# Designing a minibinder for a mycobacterial iron-sulfur protein

The target is a 2Fe-2S iron-sulfur cluster-binding protein from Mycobacterium sp. Its binding site consists mostly of loops, with some helix and strand, and combines nonpolar side chains with charged ones, many of them basic. The binder is a helical miniprotein of 80 residues.

Target sequence: MSRTVSVEPAGVVIELEPGENLLRAAQRCGYRWPTVCNGNAECGVCVAQVVSGFENCSEIASLERERIVALNKPVDGKARLACQLQIKGPITVHRRGVRLRAAADVDQTDA

Starting binder sequence: SPVEDMVNVFRAIRGNMSMQVKVMDFVLEEYRRRDTLMILRNLKRLGFDLKRLKRAFMKDGKESHKRRGKRILDEVIAEN

A model of the two together, with the target as the first chain:
Amino acid sequence: MSRTVSVEPAGVVIELEPGENLLRAAQRCGYRWPTVCNGNAECGVCVAQVVSGFENCSEIASLERERIVALNKPVDGKARLACQLQIKGPITVHRRGVRLRAAADVDQTDA
Amino acid sequence: SPVEDMVNVFRAIRGNMSMQVKVMDFVLEEYRRRDTLMILRNLKRLGFDLKRLKRAFMKDGKESHKRRGKRILDEVIAEN
Repeated sequence: MSRTVSVEPAGVVIELEPGENLLRAAQRCGYRWPTVCNGNAECGVCVAQVVSGFENCSEIASLERERIVALNKPVDGKARLACQLQIKGPITVHRRGVRLRAAADVDQTDA
Repeated sequence: SPVEDMVNVFRAIRGNMSMQVKVMDFVLEEYRRRDTLMILRNLKRLGFDLKRLKRAFMKDGKESHKRRGKRILDEVIAEN
């Protein structure tokens, strides 16, 4: 029921809202998630490796599939673009470079 | 490898110079000089026009990256 993503190796836990993708949830919660296209599925920089909870991951649409192939990765549900990935229950992913902004900056958009 | 992953990102966006500039900014922010050089050397070997990338990067790249980015691009462009 809880839509949580555990991010290794950093140990970050991100809660997603229904219909929200992992990239947006990370940004909303004050994390820096590697990206350059900011959700347009054009670059593939946001890619993560799903380690567990595969049954909780959304279906891979054709645009995401094309980007995964372009990144020279198998289309087997393990490599997912954070900007395209929604979940219906807990998962764990591996992605280097996910971190809070400096502790003082974690809620920069919350005035 | 982190270098190979980023080379594959550039390959996937080869026709999109504005996106390549954004990825260059990302690499300068997240990768050390040694790995940045390795990424660019691979792009050169794969036939990317690094002079064109440099021009676009110097126009539209993040200002704080331009000195280091120019230096690294010039080094790779100059290599045989």

All structures here are computer models, and every effect on binding is predicted from them rather than measured.

The binder initially meets the target with its first two helices. On helix 1, D5 forms a salt bridge with target K73, while N8 and V9 rest against target L71 and V45, respectively. On helix 2, M19, K22, V23 and F26 cover the loop surface around target V36, and E30 pairs with target R32 and R99.

Each round alters the current lead, the best design so far. Replacements are carried forward only if predicted binding improves.

## Round 1

Binder F26, on helix 2, lies against target P34, V36 and V45. What does F26Y do?

Predicted binding is unchanged. Tyrosine meets the same residues, which suggests that the aromatic ring does the packing and the added hydroxyl contributes little.

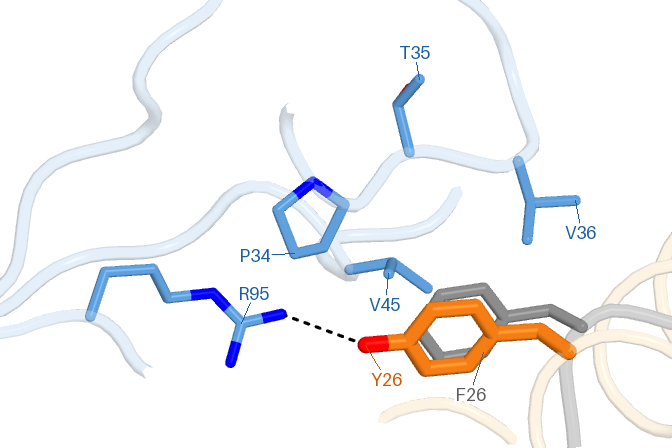
F26Y, with the old side chain in gray, the new one in orange, and target residues including P34, V36 and V45 in blue. Here and below, any dashes link polar atoms that lie close in one sampled model; the text goes by what most predictions agree on, which may be fewer bonds.

## Round 2

Binder I13, on helix 1, only grazes target E42 and C43. How does I13V fare?

It comes out level in the prediction. The smaller valine brushes the same pair, so the missing carbon was probably doing little at the interface.

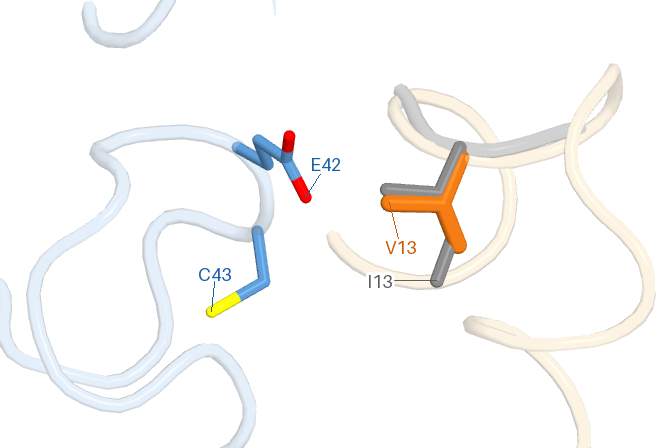
I13V beside target E42 and C43.

## Round 3

Binder E30, on helix 2, forms salt bridges with target R32 and R99. What follows when E30R reverses its charge?

Predicted binding stays about the same. Yet the bridges are gone, and the new arginine puts a positive charge near target R32. The contacts do not explain why this is tolerated.

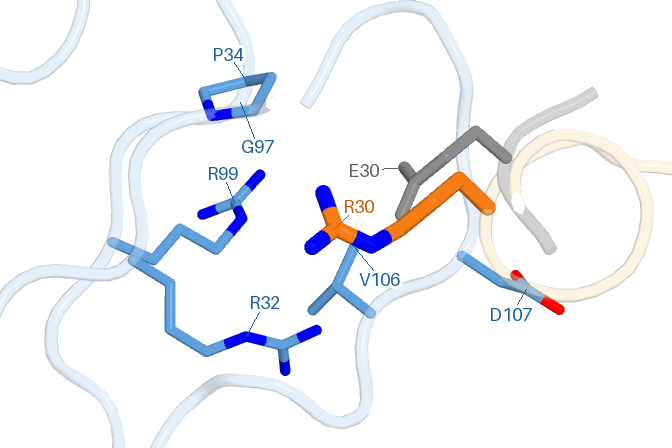
E30R with target residues including R32 and R99.

## Round 4

Binder I13 skims target E42 and C43. On helix 2, E29 just reaches target R32, while E30 bridges to target R32 and R99. What is the effect of I13F+E29N+E30R?

The combination comes out behind in the prediction. Binder N29 stays marginal and R30 again faces a like charge. F13 settles against target E42 and C43, while binder M19 loses its packing against target C37 and E42. The bulky ring may displace the methionine, although neither I13F nor E29N is tested alone.

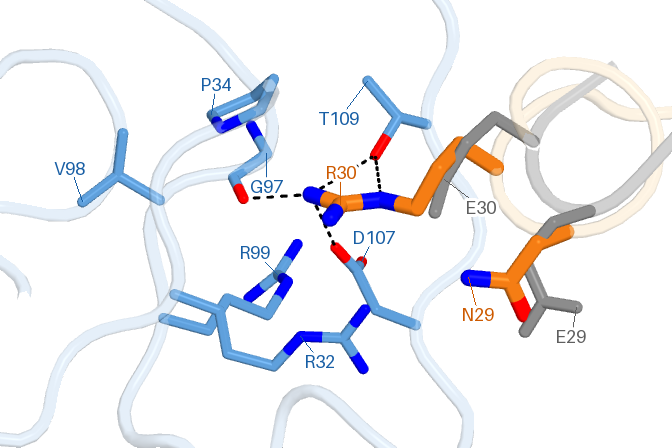
E30R and E29N with target residues including R32, R99 and D107.

## Round 5

Binder F26 covers target P34, V36 and V45, whereas I13 lightly meets target E42 and C43, and E29 grazes target R32. How does I13V+F26G+E29Y compare with the current lead?

Predicted binding is far weaker, and the binder can no longer be placed reliably on the target. Glycine is a plausible cause because it removes the ring and tends to destabilize helices, but its effect cannot be separated from the other replacements.

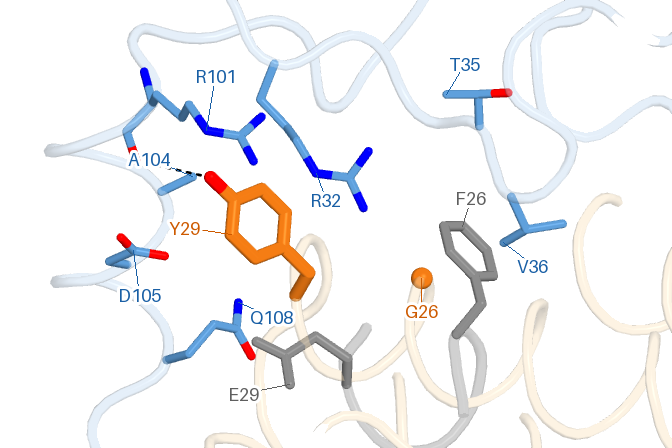
F26G and E29Y with target residues including R32, T35 and V36.

## Round 6

The ring of binder F26 spans target P34, V36 and V45. What happens with F26M, which supplies a flexible nonpolar chain?

Predicted binding is reduced. Methionine reaches target P34 and V45 but misses V36, and binder M19 no longer packs against target C37 and E42. Since tyrosine is tolerated here, a broad, rigid ring seems to fit this patch better than a slender chain.

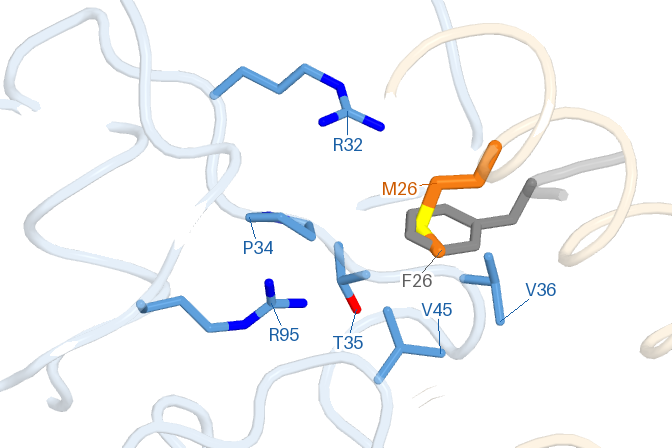
F26M with target residues including P34, V36 and V45.

## Round 7

On binder helix 1, P2 has no lasting contact, N8 leans on target L71, and V9 sits against target V45. Where does P2I+N8D+V9L leave the design?

Predicted binding is essentially unchanged. Binder I2 finds no steady partner, and D8 only brushes target A70, L71 and N72. The larger L9 reaches both target V45 and L71, while binder V23 loses its contact with target V36. Gains and losses may cancel.

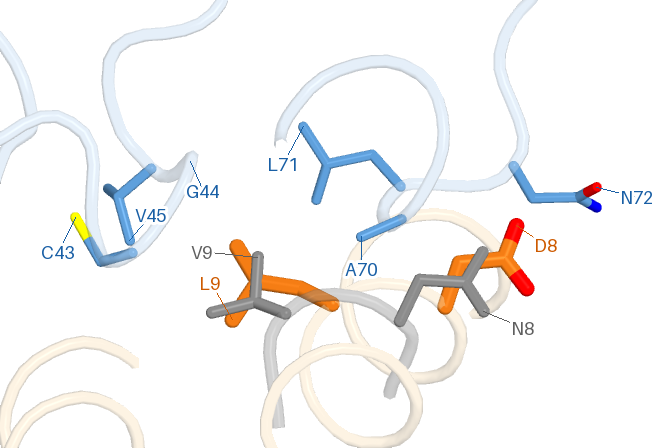
V9L and N8D with target residues including V45, A70 and L71.

## Round 8

Binder N16 sits in a loop, in faint contact with target E42. Does N16Q change the prediction?

The variant ties with the current lead. Glutamine offers the same amide on a longer arm and still only grazes target E42, suggesting a peripheral position.

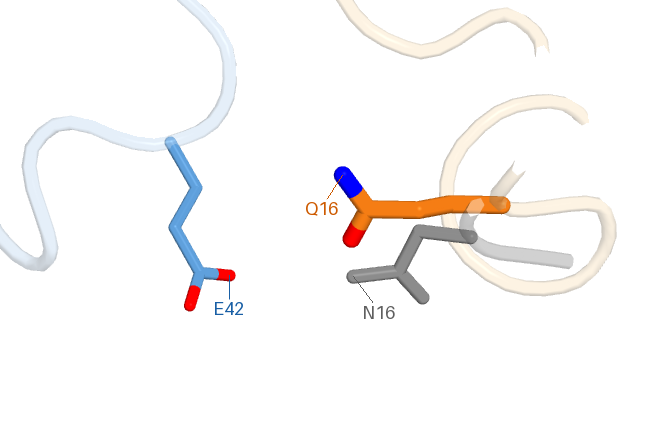
N16Q beside target E42.

## Round 9

Binder E30 pairs with target R32 and R99. What comes of E30D, which keeps the charge and shortens the side chain?

It comes out ahead in the prediction and becomes the current lead. Binder D30 holds target R32, while neighboring binder E29 takes up the salt bridge to target R99. Sharing the arginines between adjacent acids may give better geometry at this stage.

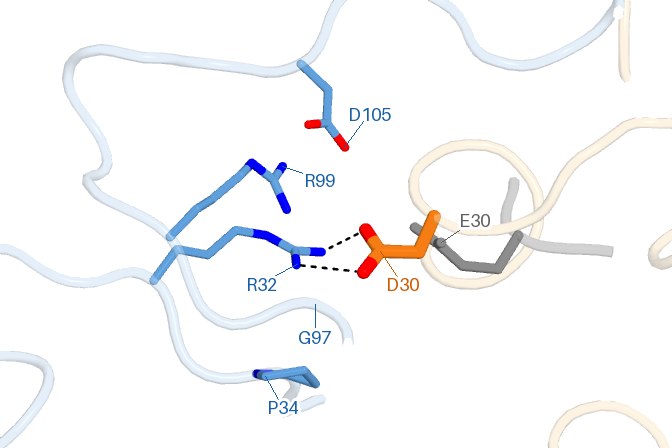
E30D with target residues including R32 and R99.

## Round 10

In the current lead, M19 on helix 2 rests against target E42. How does the design respond to M19S?

Predicted binding is weaker. Serine scarcely reaches target E42, and it is probably too short and polar to fill the space that methionine occupies against this loop.

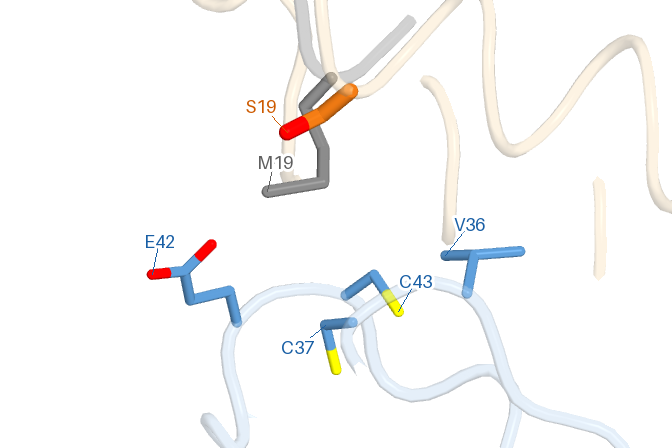
M19S with target V36, C37, E42 and C43.

## Round 11

Binder D30 forms a salt bridge with target R32. What does the neutral replacement D30S do?

The variant falls behind in the prediction. Serine makes no lasting contact, and binder E29 switches from target R99 to target R32. Leaving target R99 without its partner may be the cost, although the tolerance of E30R warns that charge pairing is not the whole story.

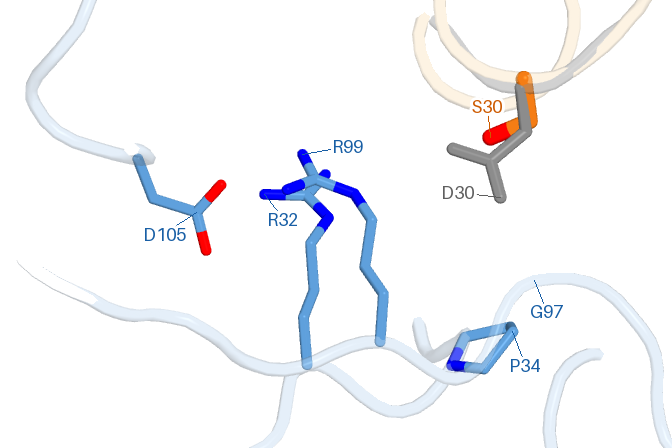
D30S with target residues including R32 and R99.

## Round 12

Binder K22, on helix 2, lies against target V36. How does K22L affect the design?

The replacement reduces predicted binding. Although leucine is more hydrophobic, it hardly reaches target V36. Lysine has a long hydrocarbon stem beneath its charge, and this likely lies along the valine in a way the shorter, branched leucine cannot.

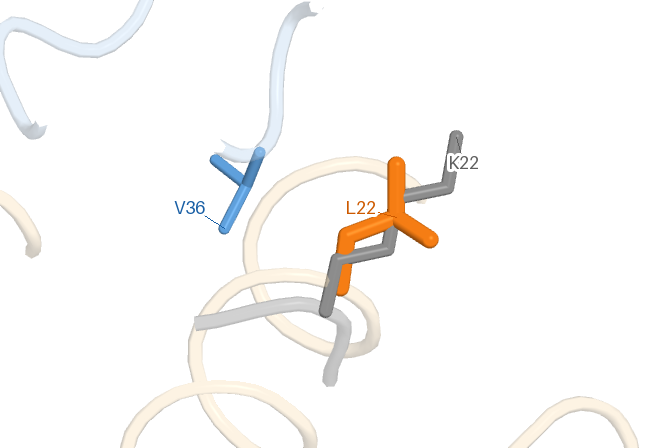
K22L beside target V36.

## Round 13

Binder V9 now nestles against target V45 and L71. What is the result of V9R?

Predicted binding is sharply reduced, and no reliable bound arrangement emerges. A long, charged side chain probably cannot fit this nonpolar spot, which accommodates valine and, in round 7, leucine.

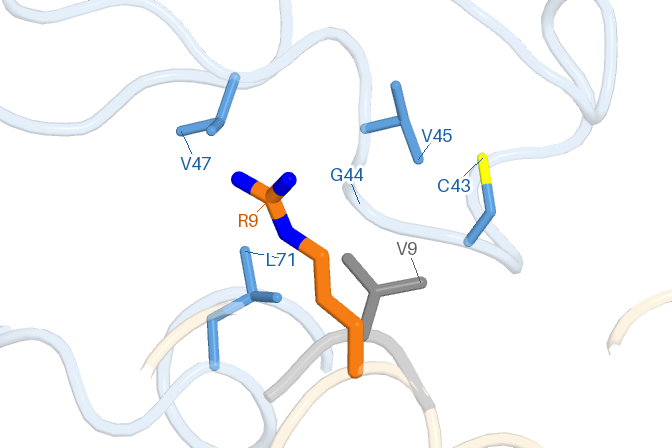
V9R with target residues including C43, V45 and L71.

## Round 14

Binder P2 now grazes target R96, I13 skims target E42 and C43, and S64 on helix 5 has no steady contact. How does P2D+I13T+S64K fare?

Predicted binding is stronger, and all three replacements enter the current lead. Binder D2 forms a salt bridge with target R96, while T13 remains marginal and K64 finds no lasting partner. The new charge pair is the likeliest explanation, but no variant isolates it.

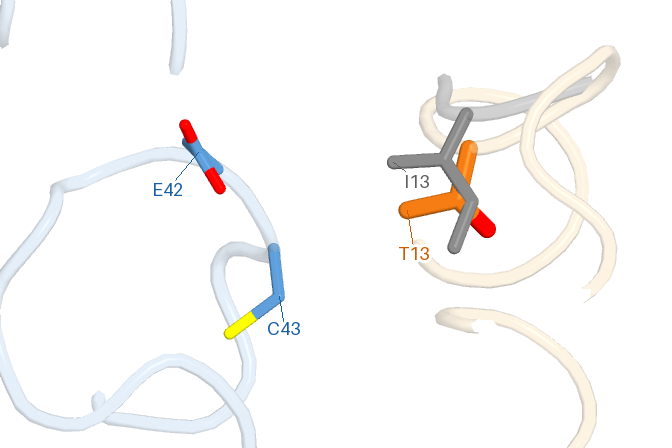
I13T beside target E42 and C43.

## Round 15

Binder A12, on helix 1, sits against target A70. What happens when A12S adds a hydroxyl?

Predicted binding is improved, making this the current lead. Serine keeps the contact with target A70 and forms a hydrogen bond to target R67. Binder V9 also gains packing against target C43, and binder M19 against target V36. Serine appears small enough to preserve the fit while reaching a polar partner.

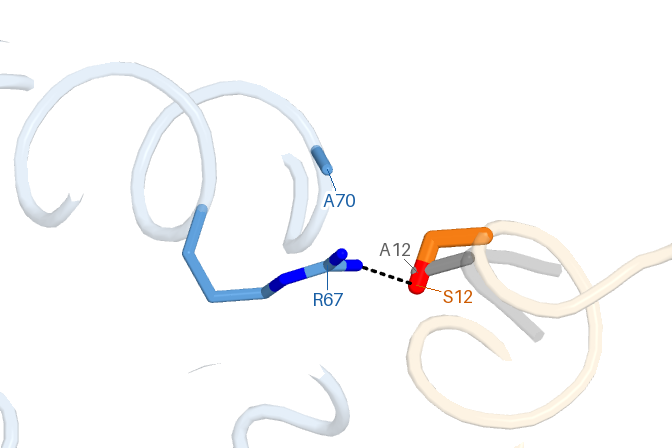
A12S with target R67 and A70.

## Round 16

Binder D5 pairs with target K73, E29 now only brushes target R32 and R99, and R33 on binder helix 3 has no stable contact. What does D5S+E29D+R33Q do?

It comes out far behind in the prediction. Binder S5 merely grazes target K73, and neither D29 nor Q33 engages the target steadily. Losing the salt bridge is a likely cause, though the other replacements may contribute.

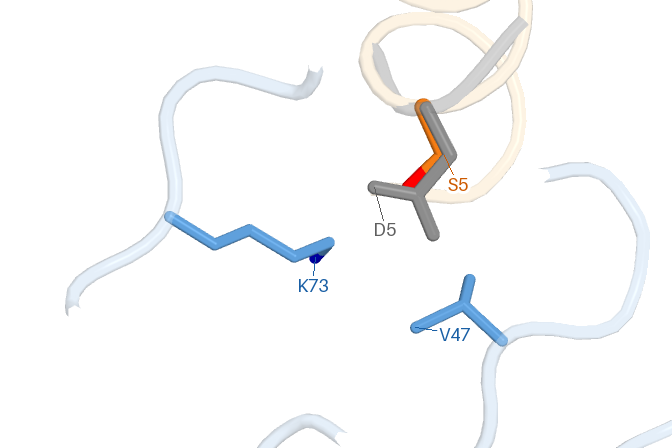
D5S with target V47 and K73.

## Round 17

In the current lead, D30 bridges to both target R32 and R99. How does D30G compare?

Predicted binding is much weaker. Glycine makes no steady contact, and a new salt bridge between binder K62 and target D107 does not compensate. Lost contacts and a more flexible backbone in helix 2 may both be responsible.

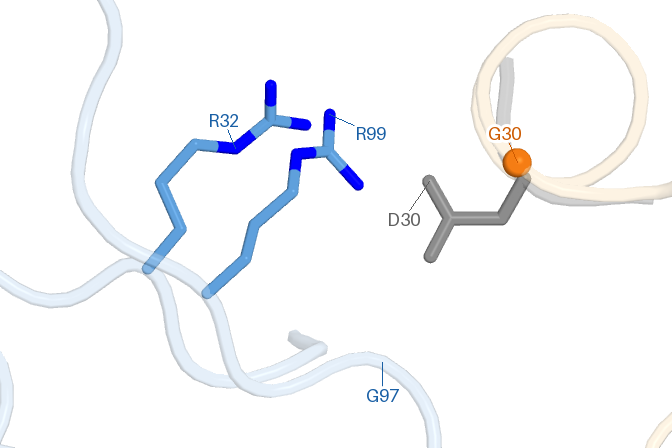
D30G with target R32, G97 and R99.

## Round 18

Binder D2 pairs with target R96, and binder N8 both rests on target L71 and hydrogen-bonds to its backbone. The binder's own R32, in a loop, has no lasting contact. What follows from D2E+N8D+R32Q?

The combination weakens predicted binding. Binder E2 keeps the salt bridge and adds packing against target R96, while Q32 stays uninvolved. Binder D8 still meets target L71 but loses the hydrogen bond, and V9 loses its packing against target C43.

Unlike asparagine, a charged aspartate side chain cannot donate a hydrogen bond. That could matter more here than in round 7, where N8 had no such bond to lose, but N8D is never tested alone.

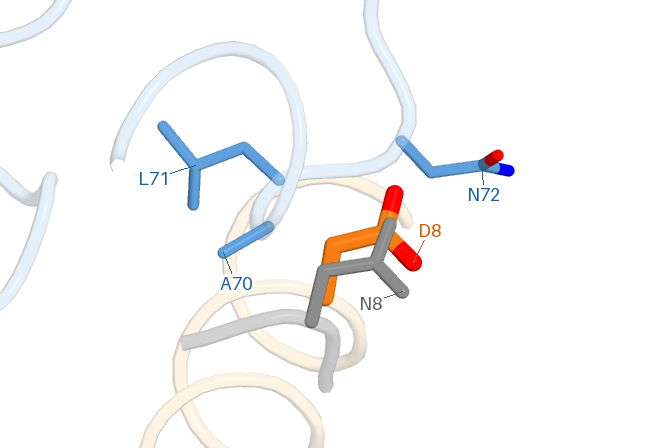
N8D with target A70, L71 and N72.

## The final design and what the target wants

The best design is the one from round 15, carrying P2D+A12S+I13T+E30D+S64K. Its modelled interface is confident, and its predicted binding is far stronger than that of the starting binder.

Final binder sequence: SDVEDMVNVFRSTRGNMSMQVKVMDFVLEDYRRRDTLMILRNLKRLGFDLKRLKRAFMKDGKEKHKRRGKRILDEVIAEN

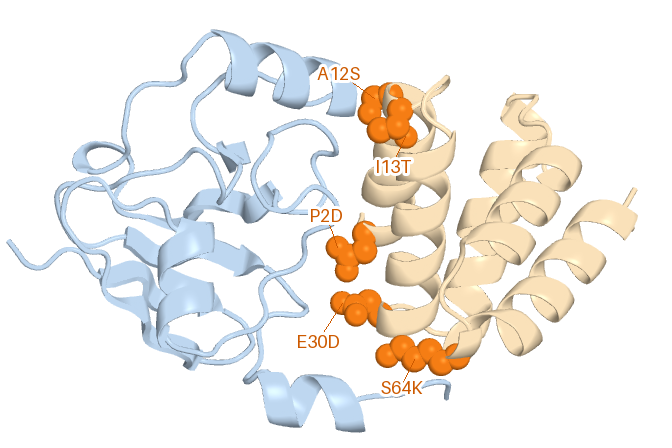
The final complex, with the target in pale blue, the binder in pale orange, and side chains that differ from the start as orange spheres.

The predictions favor close nonpolar packing over target P34, V36, C37, C43 and V45. On the binder, this calls for an aromatic ring at position 26, a modest hydrophobic side chain at 9, and long side chains such as methionine at 19 and lysine at 22, with V23 alongside.

Around that patch, they favor binder aspartates facing basic residues: D2 for target R96, D5 for target K73, and D30 for target R32 and R99. Only position 30 is tested alone, and there aspartate does better than glutamate, serine or glycine, although arginine unexpectedly matches glutamate. Binder S12 adds a hydrogen bond to target R67, and binder N8 appears to help through the backbone of target L71.

Binder positions 13 and 16 tolerate conservative changes. The predictions argue against arginine at 9, serine at 19, leucine at 22, loss of the ring at 26, and serine or glycine at 30. Less certainly, they also discourage a bulky ring at 13 and removal of the acid at 5.